Fitting a minibinder to a DUF1934 protein from Butyrivibrio

A surface that mixes greasy and charged side chains poses two chemical problems at once. A binder has to cover methionines and aromatic rings with something equally nonpolar, while offering a partner to any polar group it takes away from water. The site here, on a DUF1934 domain-containing protein from Butyrivibrio, is such a surface, built mostly from strands with loops at their edges.

The target sequence, which may be one domain of the protein: MEKKANITVIGIHDRGESSPDTIESKGTCTWDVTDDGTNVIKGDEAKDESGEMVTTSFRITPTRIKMVRKGSFASVMVFEKGVDHVSTYNTPYGAMDMKVKTDILEVTEEKDHLCAHVKYVLEMDGQVTSNSDIKIDIESI

The starting binder, 65 residues long: MLKRRNFVYKIKKVGGNPIIYVFYIGKYPEEIEEIKKEIKEAAKEAYPDENFDGVEFKVLQINLL

Here is the predicted structure of the unmutated complex.
């Protein structure tokens, strides 16, 4: 059954400078578990930094995370340890090829609490742009 | 060799004039003017027949997580 939850995402992005950037976002979402055990997380509609409406959803299993971001800046990211995933980052100003190389994927599933830890390398148009360490925390209300 | 950076760029022509789109992850780079200069030099090397004097930059965040 679908339930309401709080979602916190903390990202540490190392872009080759002396100190990485930490970004924290907090919001609300719906949390549903499919018959095959997939966690479906649908974030509430929000505005991005450019003022455009965006929705973000996740499908989370112990071995795979798929993120879909819809809006003017649209993307799909798939995290799976040892498997490179290619997709497209779409903007009103053009598209870029994305490749995600996942080093760590750890998921803890509890009845009212879902945590994920992802470390990955991002390539955009063939160029490494970031090493990122992401923690996703979902707690039912 | 250049330091690895968390940006990528694209060059698109709008009305015959190039615009450089710079994409970054994380917080807005404090070094953005240095980054623009590096990109402009790389663009001149890659496209020696194009004019990048006074080129417009659009700086856009990659919004992932």
């Amino acid at each position: 059954m679908e339930k309401k939850a709080n979602i916190t995402v903390i990202g540490i992005h190392d872009r080759g400078e002396s100190s990485p950037d930490t970004i924290e976002s907090k919001g609300t979402c719906t949390w549903d578990v499919t018959d095959d055990g997939t966690n479906v997380i649908k974030g509430d509609e929000a505005k991005d930094e450019s003022g455009e409406m965006v929705t973000t959803s996740f499908r989370i299993t112990p071995t795979r995370i798929k993120m879909v971001r819809k809006g003017s800046f649209a993307s799909v990211m798939v995290f799976e340890k040892g498997v490179d995933h290619v997709s497209t980052y779409n903007t009103p100003y053009g598209a870029m090829d994305m490749k995600v190389k996942t080093d760590i994927l750890e998921v803890t599933e509890e009845k009212d609490h879902l945590c994920a830890h992802v470390k990955y390398v991002l390539e955009m148009d063939g160029q490494v742009t970031s090493n990122s360490d992401i923690k996703i925390d979902i707690e039912s209300i | 060799m250049l330091k690895r950076r968390n940006f990528v760029y694209k060059i698109k022509k709008v009305g015959g004039n190039p615009i450089i789109y710079v994409f970054y992850i994380g917080k807005y780079p404090e070094e953005i003017e240095e980054i623009k200069k590096e990109i402009k030099e790389a663009a001149k090397e890659a496209y020696p027949d194009e004019n990048f004097d006074g080129v417009e930059f659009k700086v856009l965040q990659i919004n992932l997580l």

Nothing here is measured in a lab: every structure and every outcome is a computed prediction.

At the start, the binder's strands lay Val8, Tyr21, Phe23, Leu60 and Ile62 across the target's Tyr89, Tyr93, Met96 and Met124. Binder Asn6 pairs backbones with target Arg15, and the tail residues Leu64 and Leu65 rest among nonpolar target side chains. At each step a script edits the best design so far, the incumbent, and the result is compared with it. Edits always refer to binder residues.

Step 1 is Ile25Phe + Asn63Arg + Leu65Ile, and the prediction comes out about level. Loop residue 25 moves from the target's His13 to its Arg15, Met124 and Thr129. Arg63 makes a salt bridge with target Glu49, and Ile65 keeps much of leucine's greasy setting, including target Phe58 and Met67. Backbone hydrogen bonds from binder residues 6 and 7 disappear, so gains and losses may cancel. The starting design stays.

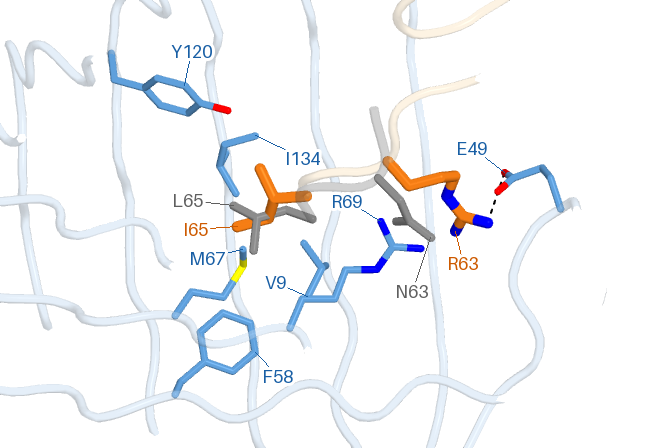
Leu65Ile and Asn63Arg near target Glu49, Phe58 and Met67, with old side chains gray, new ones orange and target residues blue. Throughout, dashed lines are the polar contacts of just the one model drawn; the text goes by what most predictions agree on, which may be fewer bonds.

Step 2, Tyr28Asp + Asn63Arg + Leu65Gln, comes out far ahead in the prediction. The binder shifts position. Gln65 leaves the greasy spot that leucine held, lies against target Val9 and Ile23, and hydrogen-bonds through its backbone to target Tyr120. Arg63 also meets target Ile23, while Asp28, replacing a tyrosine that only grazed the target, has no lasting contact. Near the other end, binder Arg5 gains a salt bridge with target Asp14. A polar tail may favor this new seating, though no edit is isolated. All three are carried forward.

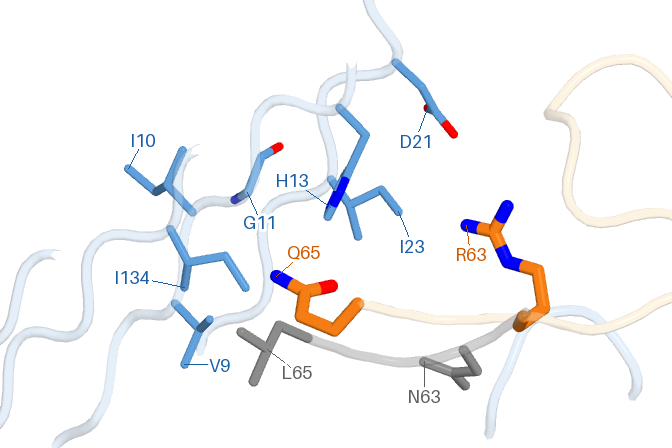
Leu65Gln and Asn63Arg with target Val9, His13, Asp21 and Ile23.

With step 3, Arg5His + Gly26Val + Leu64Glu, the modelled interface deteriorates sharply, and no reliable placement of the binder emerges. In the incumbent, Arg5 pairs with target Asp14 and Leu64 rests on target Met77 and Met98. Histidine is shorter and mostly neutral, glutamate would bring charge to the methionines, and valine restricts a flexible loop. Any of these could be responsible.

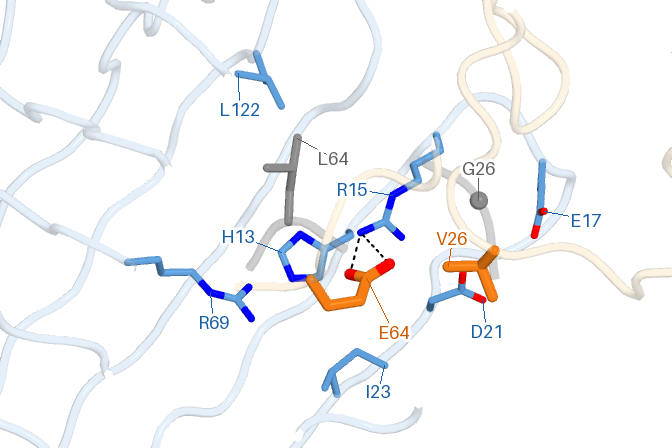
Leu64Glu and Gly26Val with target Arg15, Glu17, Arg69 and Leu122.

Step 4 tries Asn6Asp + Ile25Tyr + Lys58Ile and falls well behind in the prediction. Asn6 had hydrogen-bonded to target Glu17, whereas Asp6 sets a negative charge beside that acid, a plausible source of repulsion. Tyr25 keeps the target's Met124 and Thr129 but no longer packs against its Arg15. Ile58 touches target Tyr93 just as lysine did.

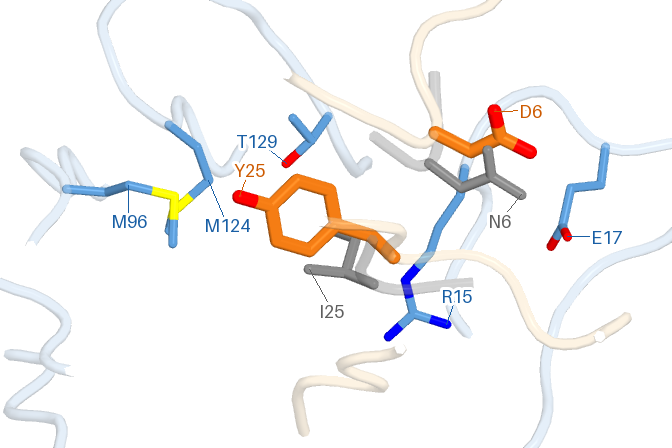
Ile25Tyr and Asn6Asp with target Arg15, Glu17, Met124 and Thr129.

In step 5, Ile62Met + Arg63Asp, the modelled interface deteriorates. Met62, on the third strand, extends from target Tyr89 to target Met96 and Met124. Asp63 abandons the target's Ile23 for a salt bridge with its Arg69, but also lands near its Asp48. Binder Ile25 loses target Met124, so the new contacts may come at the expense of existing ones.

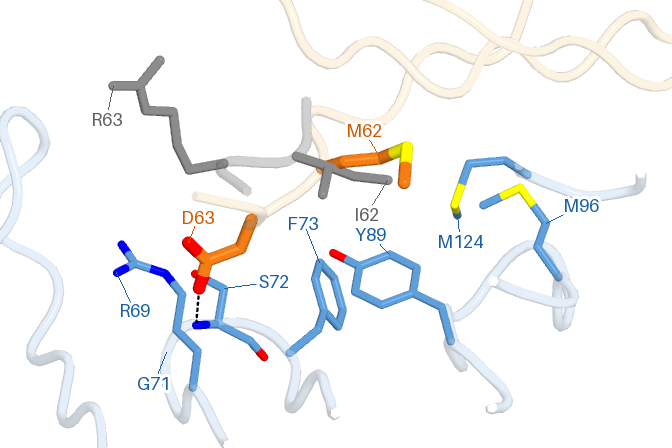
Arg63Asp and Ile62Met with target Arg69, Tyr89, Met96 and Met124.

Step 6 brings Asn6Lys + Lys58Trp, which comes out far behind in the prediction. Lys6 turns the hydrogen bond with target Glu17 into a salt bridge, attractive on paper. But bulky Trp58 leaves the target's Tyr93 for its Thr91 and Pro92, the binder moves, and its Arg5 loses the salt bridge to target Asp14. Matching one charge is evidently not enough in this combination.

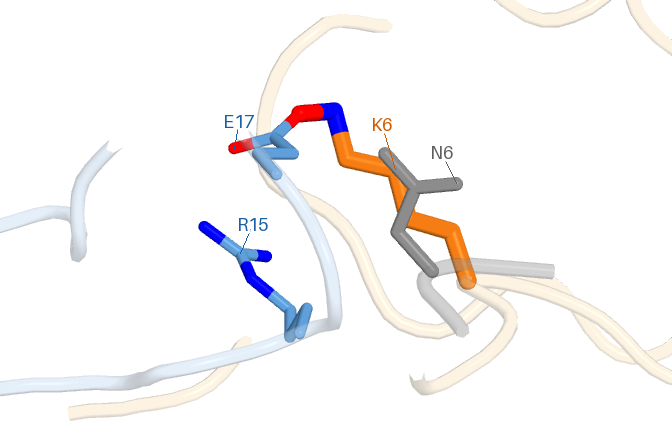
Asn6Lys beside target Arg15 and Glu17.

For step 7, Arg5Tyr + Lys27Arg + Leu64Tyr, the modelled interface deteriorates badly. Tyr5 spreads over the target's Asp14, Arg15 and Gly16 but cannot form a salt bridge. Arg27 pairs with target Asp21 and Glu49, giving up lysine's hydrogen bonds to the target loop from Glu17 to Pro20. Tyr64 keeps both methionines and adds target Leu122. The contacts look plentiful and do not clearly explain the drop.

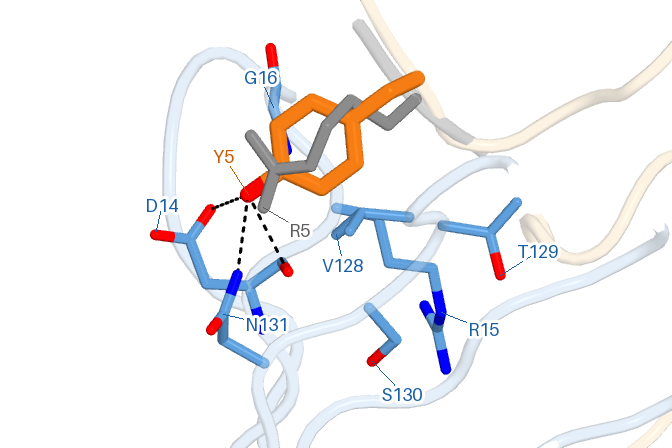
Arg5Tyr with target Asp14, Arg15, Gly16, Thr129 and Asn131.

Step 8, Arg4Gln + Leu64Ile, leaves the prediction essentially unchanged. Arg4 hardly reached the target, but Gln4 hydrogen-bonds to the backbone of target Asp14 and Thr129, while binder Arg5 lets go of that aspartate. One neighbor seems able to stand in for the other. Ile64 keeps target Met77 and trades target Met98 for Leu122 and Met124, still a nonpolar match. The step 2 design remains the incumbent.

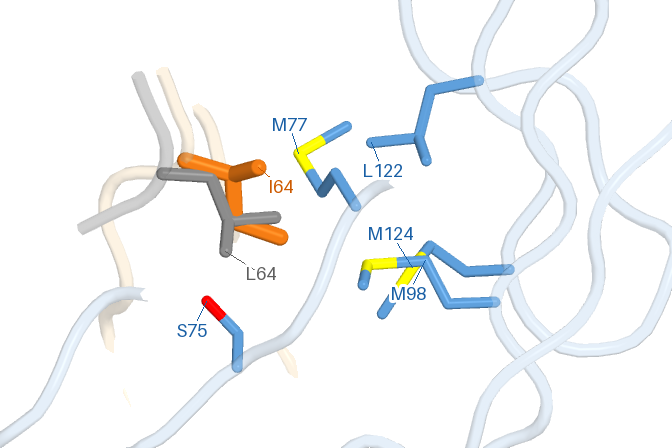
Leu64Ile among target Met77, Met98, Leu122 and Met124.

Step 9 makes Phe7Asn + Phe23His + Leu60Ser, and the design lands far behind in the prediction. Phe23, on the second strand, had covered the target's Thr91, Tyr93 and Met96, and histidine keeps only the methionine. Ser60 loses target Phe73, Asn7 loses the backbone hydrogen bond to target Gln127, and the binder shifts. Smaller, polar side chains probably cover this greasy patch poorly.

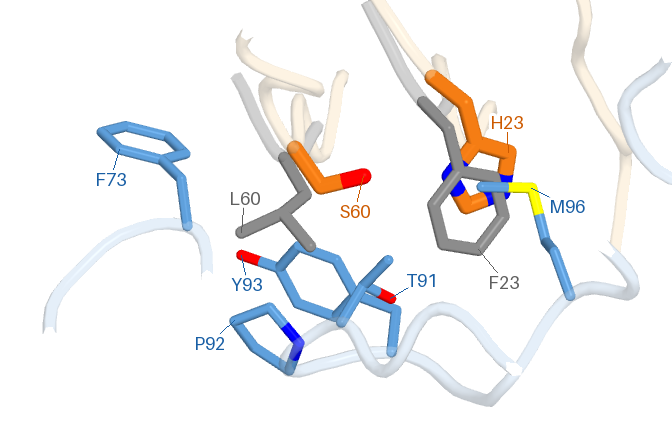
Leu60Ser and Phe23His with target Phe73, Thr91, Tyr93 and Met96.

At step 10, Phe7Tyr + Val8Ala + Leu60Glu, the modelled interface deteriorates severely, leaving no trustworthy pose to inspect. Phe7 had bonded through its backbone, which tyrosine could also do. Likelier causes are trimming Val8, which lay against target Met124 and Gln127, and putting a charge where Leu60 met target Phe73 and Tyr93.

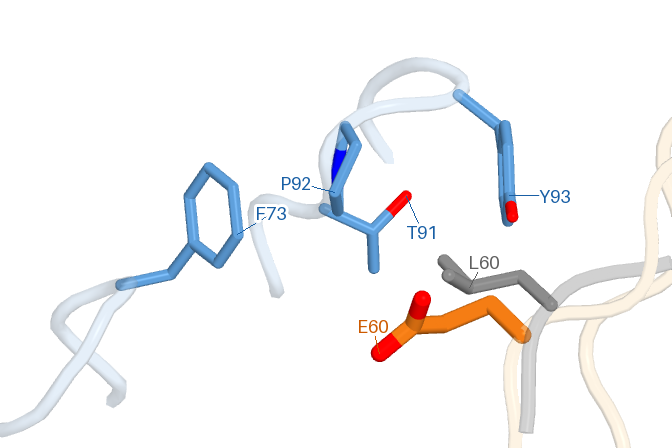
Leu60Glu with target Phe73, Thr91, Pro92 and Tyr93.

Step 11 is Phe23Met + Gly26Pro, and it comes out a long way behind in the prediction. Met23 reaches the target's Met96 and Met124 but loses its Thr91 and Tyr93, much as histidine did, suggesting that the phenyl ring's shape matters. Pro26 gains a backbone hydrogen bond to target Arg15, yet stiffens the loop and could equally explain why the binder moves.

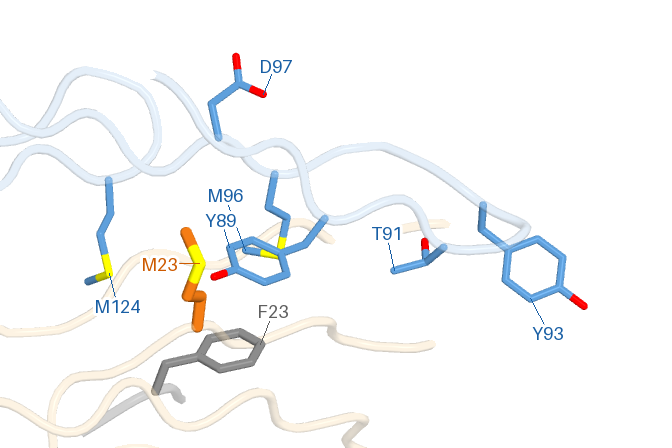
Phe23Met with target Thr91, Tyr93, Met96 and Met124.

Under step 12, Val8Ala + Leu60Lys + Leu64Met, the modelled interface deteriorates greatly. Ala8 loses target Gln127, and Met64 loses target Met77. Lys60 finds a salt bridge with target Glu52 but gives up the target's Phe73 and Thr91. Each edit thins the packing, and the new charge pair apparently cannot compensate.

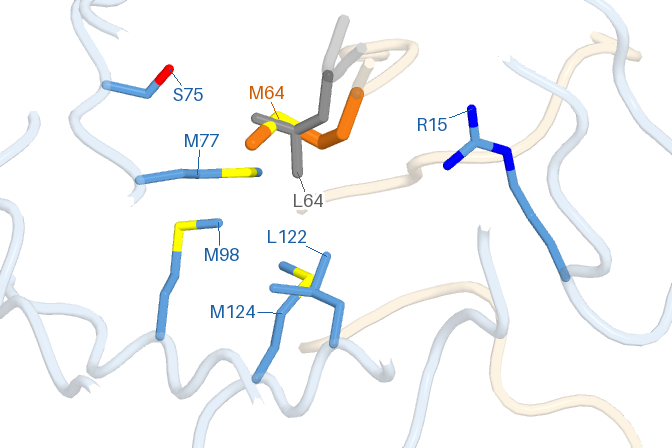
Leu64Met with target Arg15, Met77, Met98 and Leu122.

Step 13, Tyr21Ile + Ile25Met + Arg63Val, comes out behind in the prediction. Ile21 still touches target Tyr93, and Met25 keeps isoleucine's partners. Val63 moves from the target's Ile23 to its Arg69. Binder Phe23 slips off target Tyr93 and binder Lys27 off target Glu17, but nothing ties those losses to a particular edit.

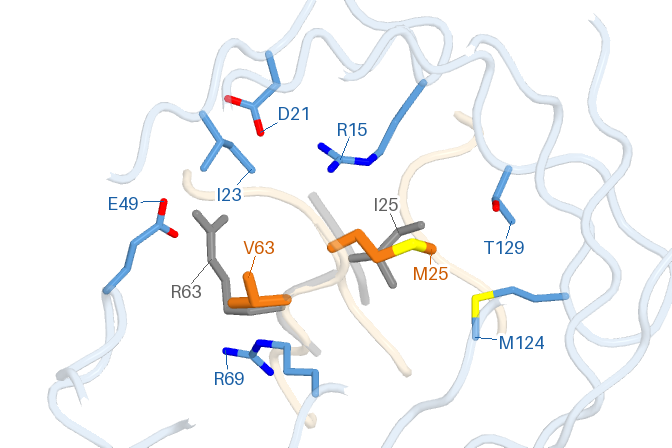
Ile25Met and Arg63Val with target Arg15, Ile23, Arg69 and Met124.

With step 14, Phe7Val + Ile25Phe, the modelled interface improves. Val7 preserves the backbone hydrogen bond to target Gln127, so the ring there appears dispensable. Phe25 keeps its backbone bond to target Arg15, and its side chain leaves that arginine to take in target Met96 alongside Met124 and Thr129. A broad ring plausibly suits those flexible methionines. Still, Ile25Phe was also part of the level result in step 1, so it cannot claim sole credit. Both edits enter the new incumbent.

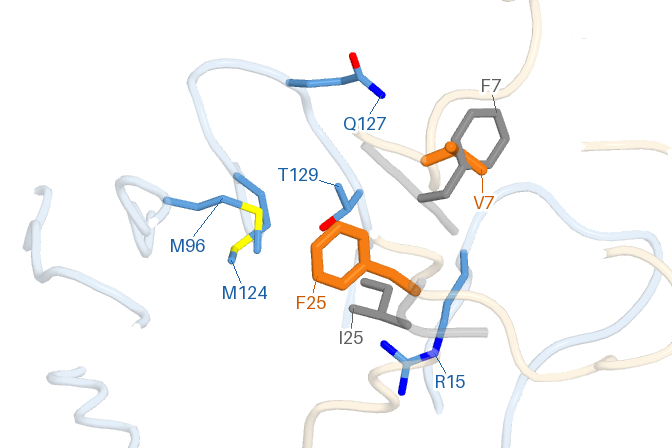
Ile25Phe and Phe7Val with target Arg15, Met96, Met124 and Gln127.

Step 15 tries Phe25Tyr + Val59Gly and ends far behind in the prediction. Tyr25 hydrogen-bonds to target Thr129 but loses both methionines and the backbone bond to target Arg15, so the hydroxyl may draw the ring out of place. Residue 59 only brushes target Tyr93 either way, although glycine could loosen the binder's third strand.

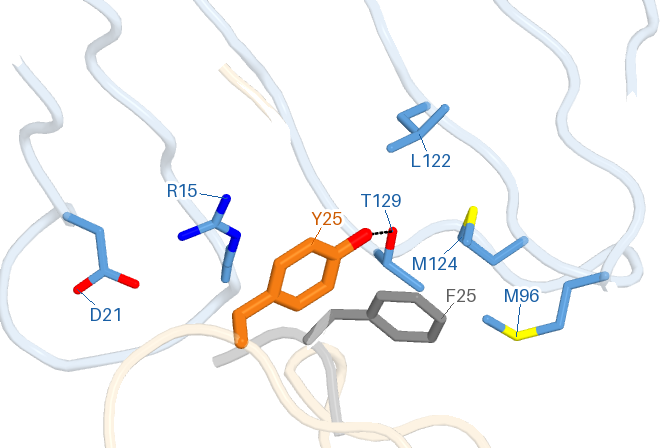
Phe25Tyr with target Arg15, Met96, Met124 and Thr129.

In step 16, Val8Phe + Phe25Asp, the modelled interface deteriorates steeply. Asp25 forms a salt bridge with target Arg15 but surrenders the packing against the target's Met96, Met124 and Thr129. Phe8 now touches those same residues, while losing target Gln127, and binder Arg5 detaches from target Asp14. Supplying the ring from another position does not seem to replace it.

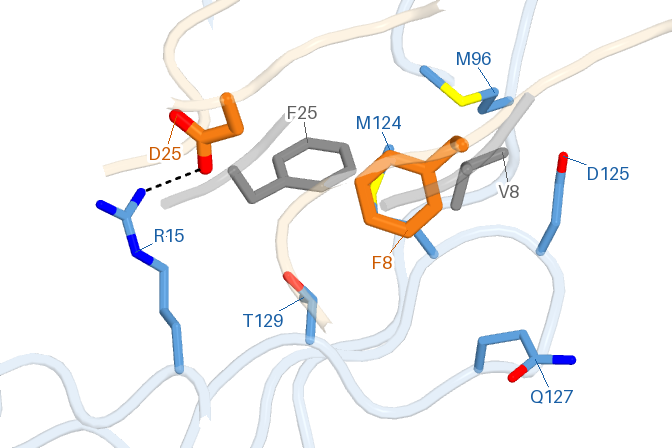
Val8Phe and Phe25Asp with target Arg15, Met96, Met124 and Thr129.

Step 17, Asn6Gly + Gln65Asn, falls behind in the prediction. Gly6 loses the hydrogen bonds to target Arg15 and Glu17. Asn65 still bonds to target His13, but being a carbon shorter it appears unable to span the site, losing target Val9 and the bonds to target Tyr120 and the Ile23 backbone. Either loss of reach could matter.

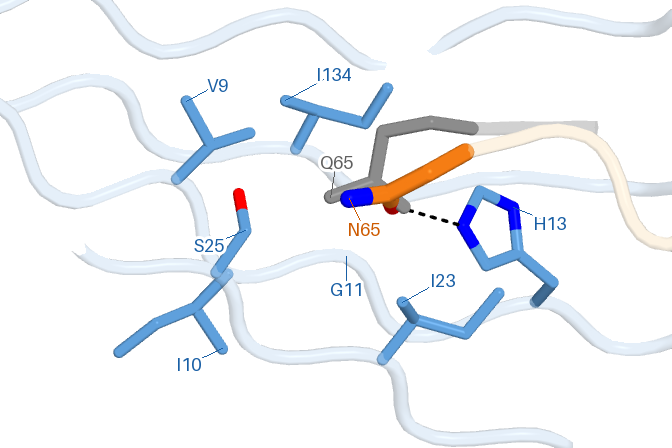
Gln65Asn with target Val9, His13 and Ile23.

Step 18 pairs Val8Ala + Arg63Asp, and the modelled interface deteriorates heavily. In this incumbent, Arg63 forms salt bridges with target Asp21 and Glu49. Aspartate has the opposite charge, loses both, and scarcely reaches target Arg69. Ala8 keeps only a glancing contact with target Met96, where valine also covered the target's Met124 and Gln127. Both edits have appeared in earlier losing combinations, though never alone.

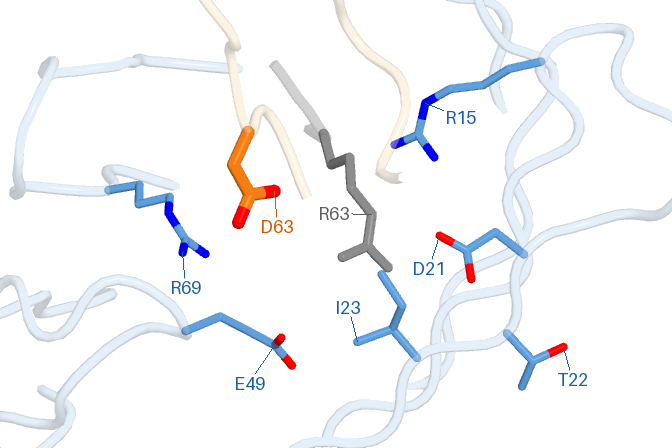
Arg63Asp with target Asp21, Ile23, Glu49 and Arg69.

Step 19, Val7Met + Tyr21Leu + Leu64Ala, comes out behind in the prediction. Met7 keeps the backbone bond to target Gln127. Leu21 stays on target Tyr93, but binder Phe23 loses that contact, as it did when Tyr21 was replaced in step 13. Ala64 looks too small to maintain leucine's packing against the target's Met77, Tyr89 and Leu122.

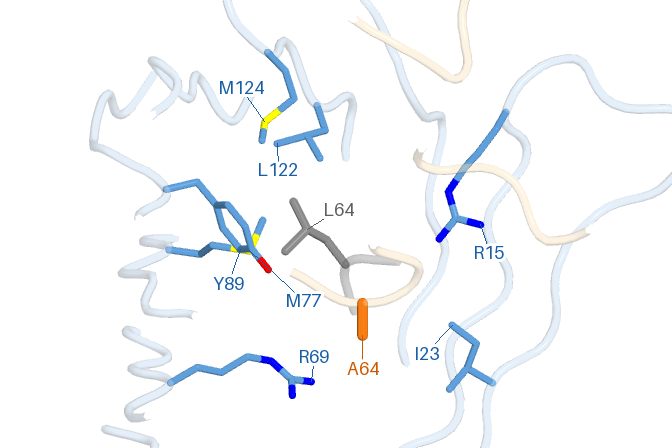
Leu64Ala with target Met77, Tyr89 and Leu122.

The best design overall is the one from step 14, carrying Phe7Val + Ile25Phe + Tyr28Asp + Asn63Arg + Leu65Gln. It comes out far ahead of the start in the prediction, with a confidently modelled interface.

Its sequence: MLKRRNVVYKIKKVGGNPIIYVFYFGKDPEEIEEIKKEIKEAAKEAYPDENFDGVEFKVLQIRLQ

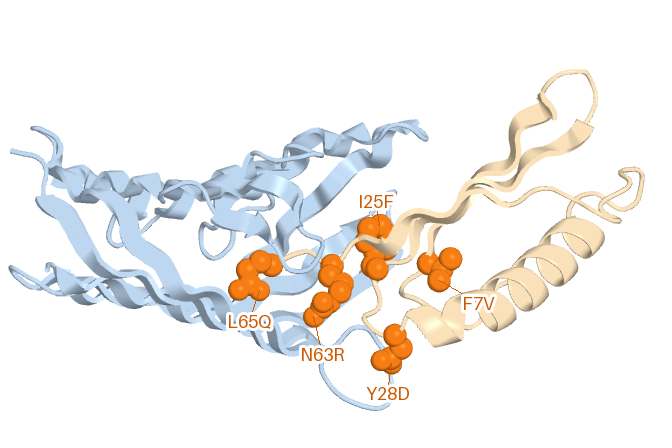
The whole final complex, with the target pale blue, the binder pale orange and side chains that differ from the start as orange spheres.

What the predictions favor on this target, allowing that edits always came in groups, is a nonpolar center with well-placed polar groups around it. The binder's Val8 and Phe25 cover target Met96 and Met124, while its Tyr21, Phe23 and Leu60 gather around target Tyr93. Binder Ile62 meets target Tyr89, and position 64 suits a branched, greasy side chain, leucine or isoleucine, against target Met77 and Leu122. Position 7 contributes through its backbone, and valine suffices.

Around that center, the predictions favor binder Arg5 at target Asp14, a neutral Asn6 beside target Glu17, and Lys10 at target Asp125. Binder Lys27 follows the target loop around Ser19, Arg63 sits between target Asp21 and Glu49, and Gln65 has the length to reach target His13, Ile23 and Val9 together.

They disfavor designs that put charged or polar groups at binder positions 23, 25 and 60, shrink 8 or 64 to alanine, or place an acid at 6 or 63. Above all, they warn against trading nonpolar packing for a new salt bridge, since such designs repeatedly come out behind in the prediction.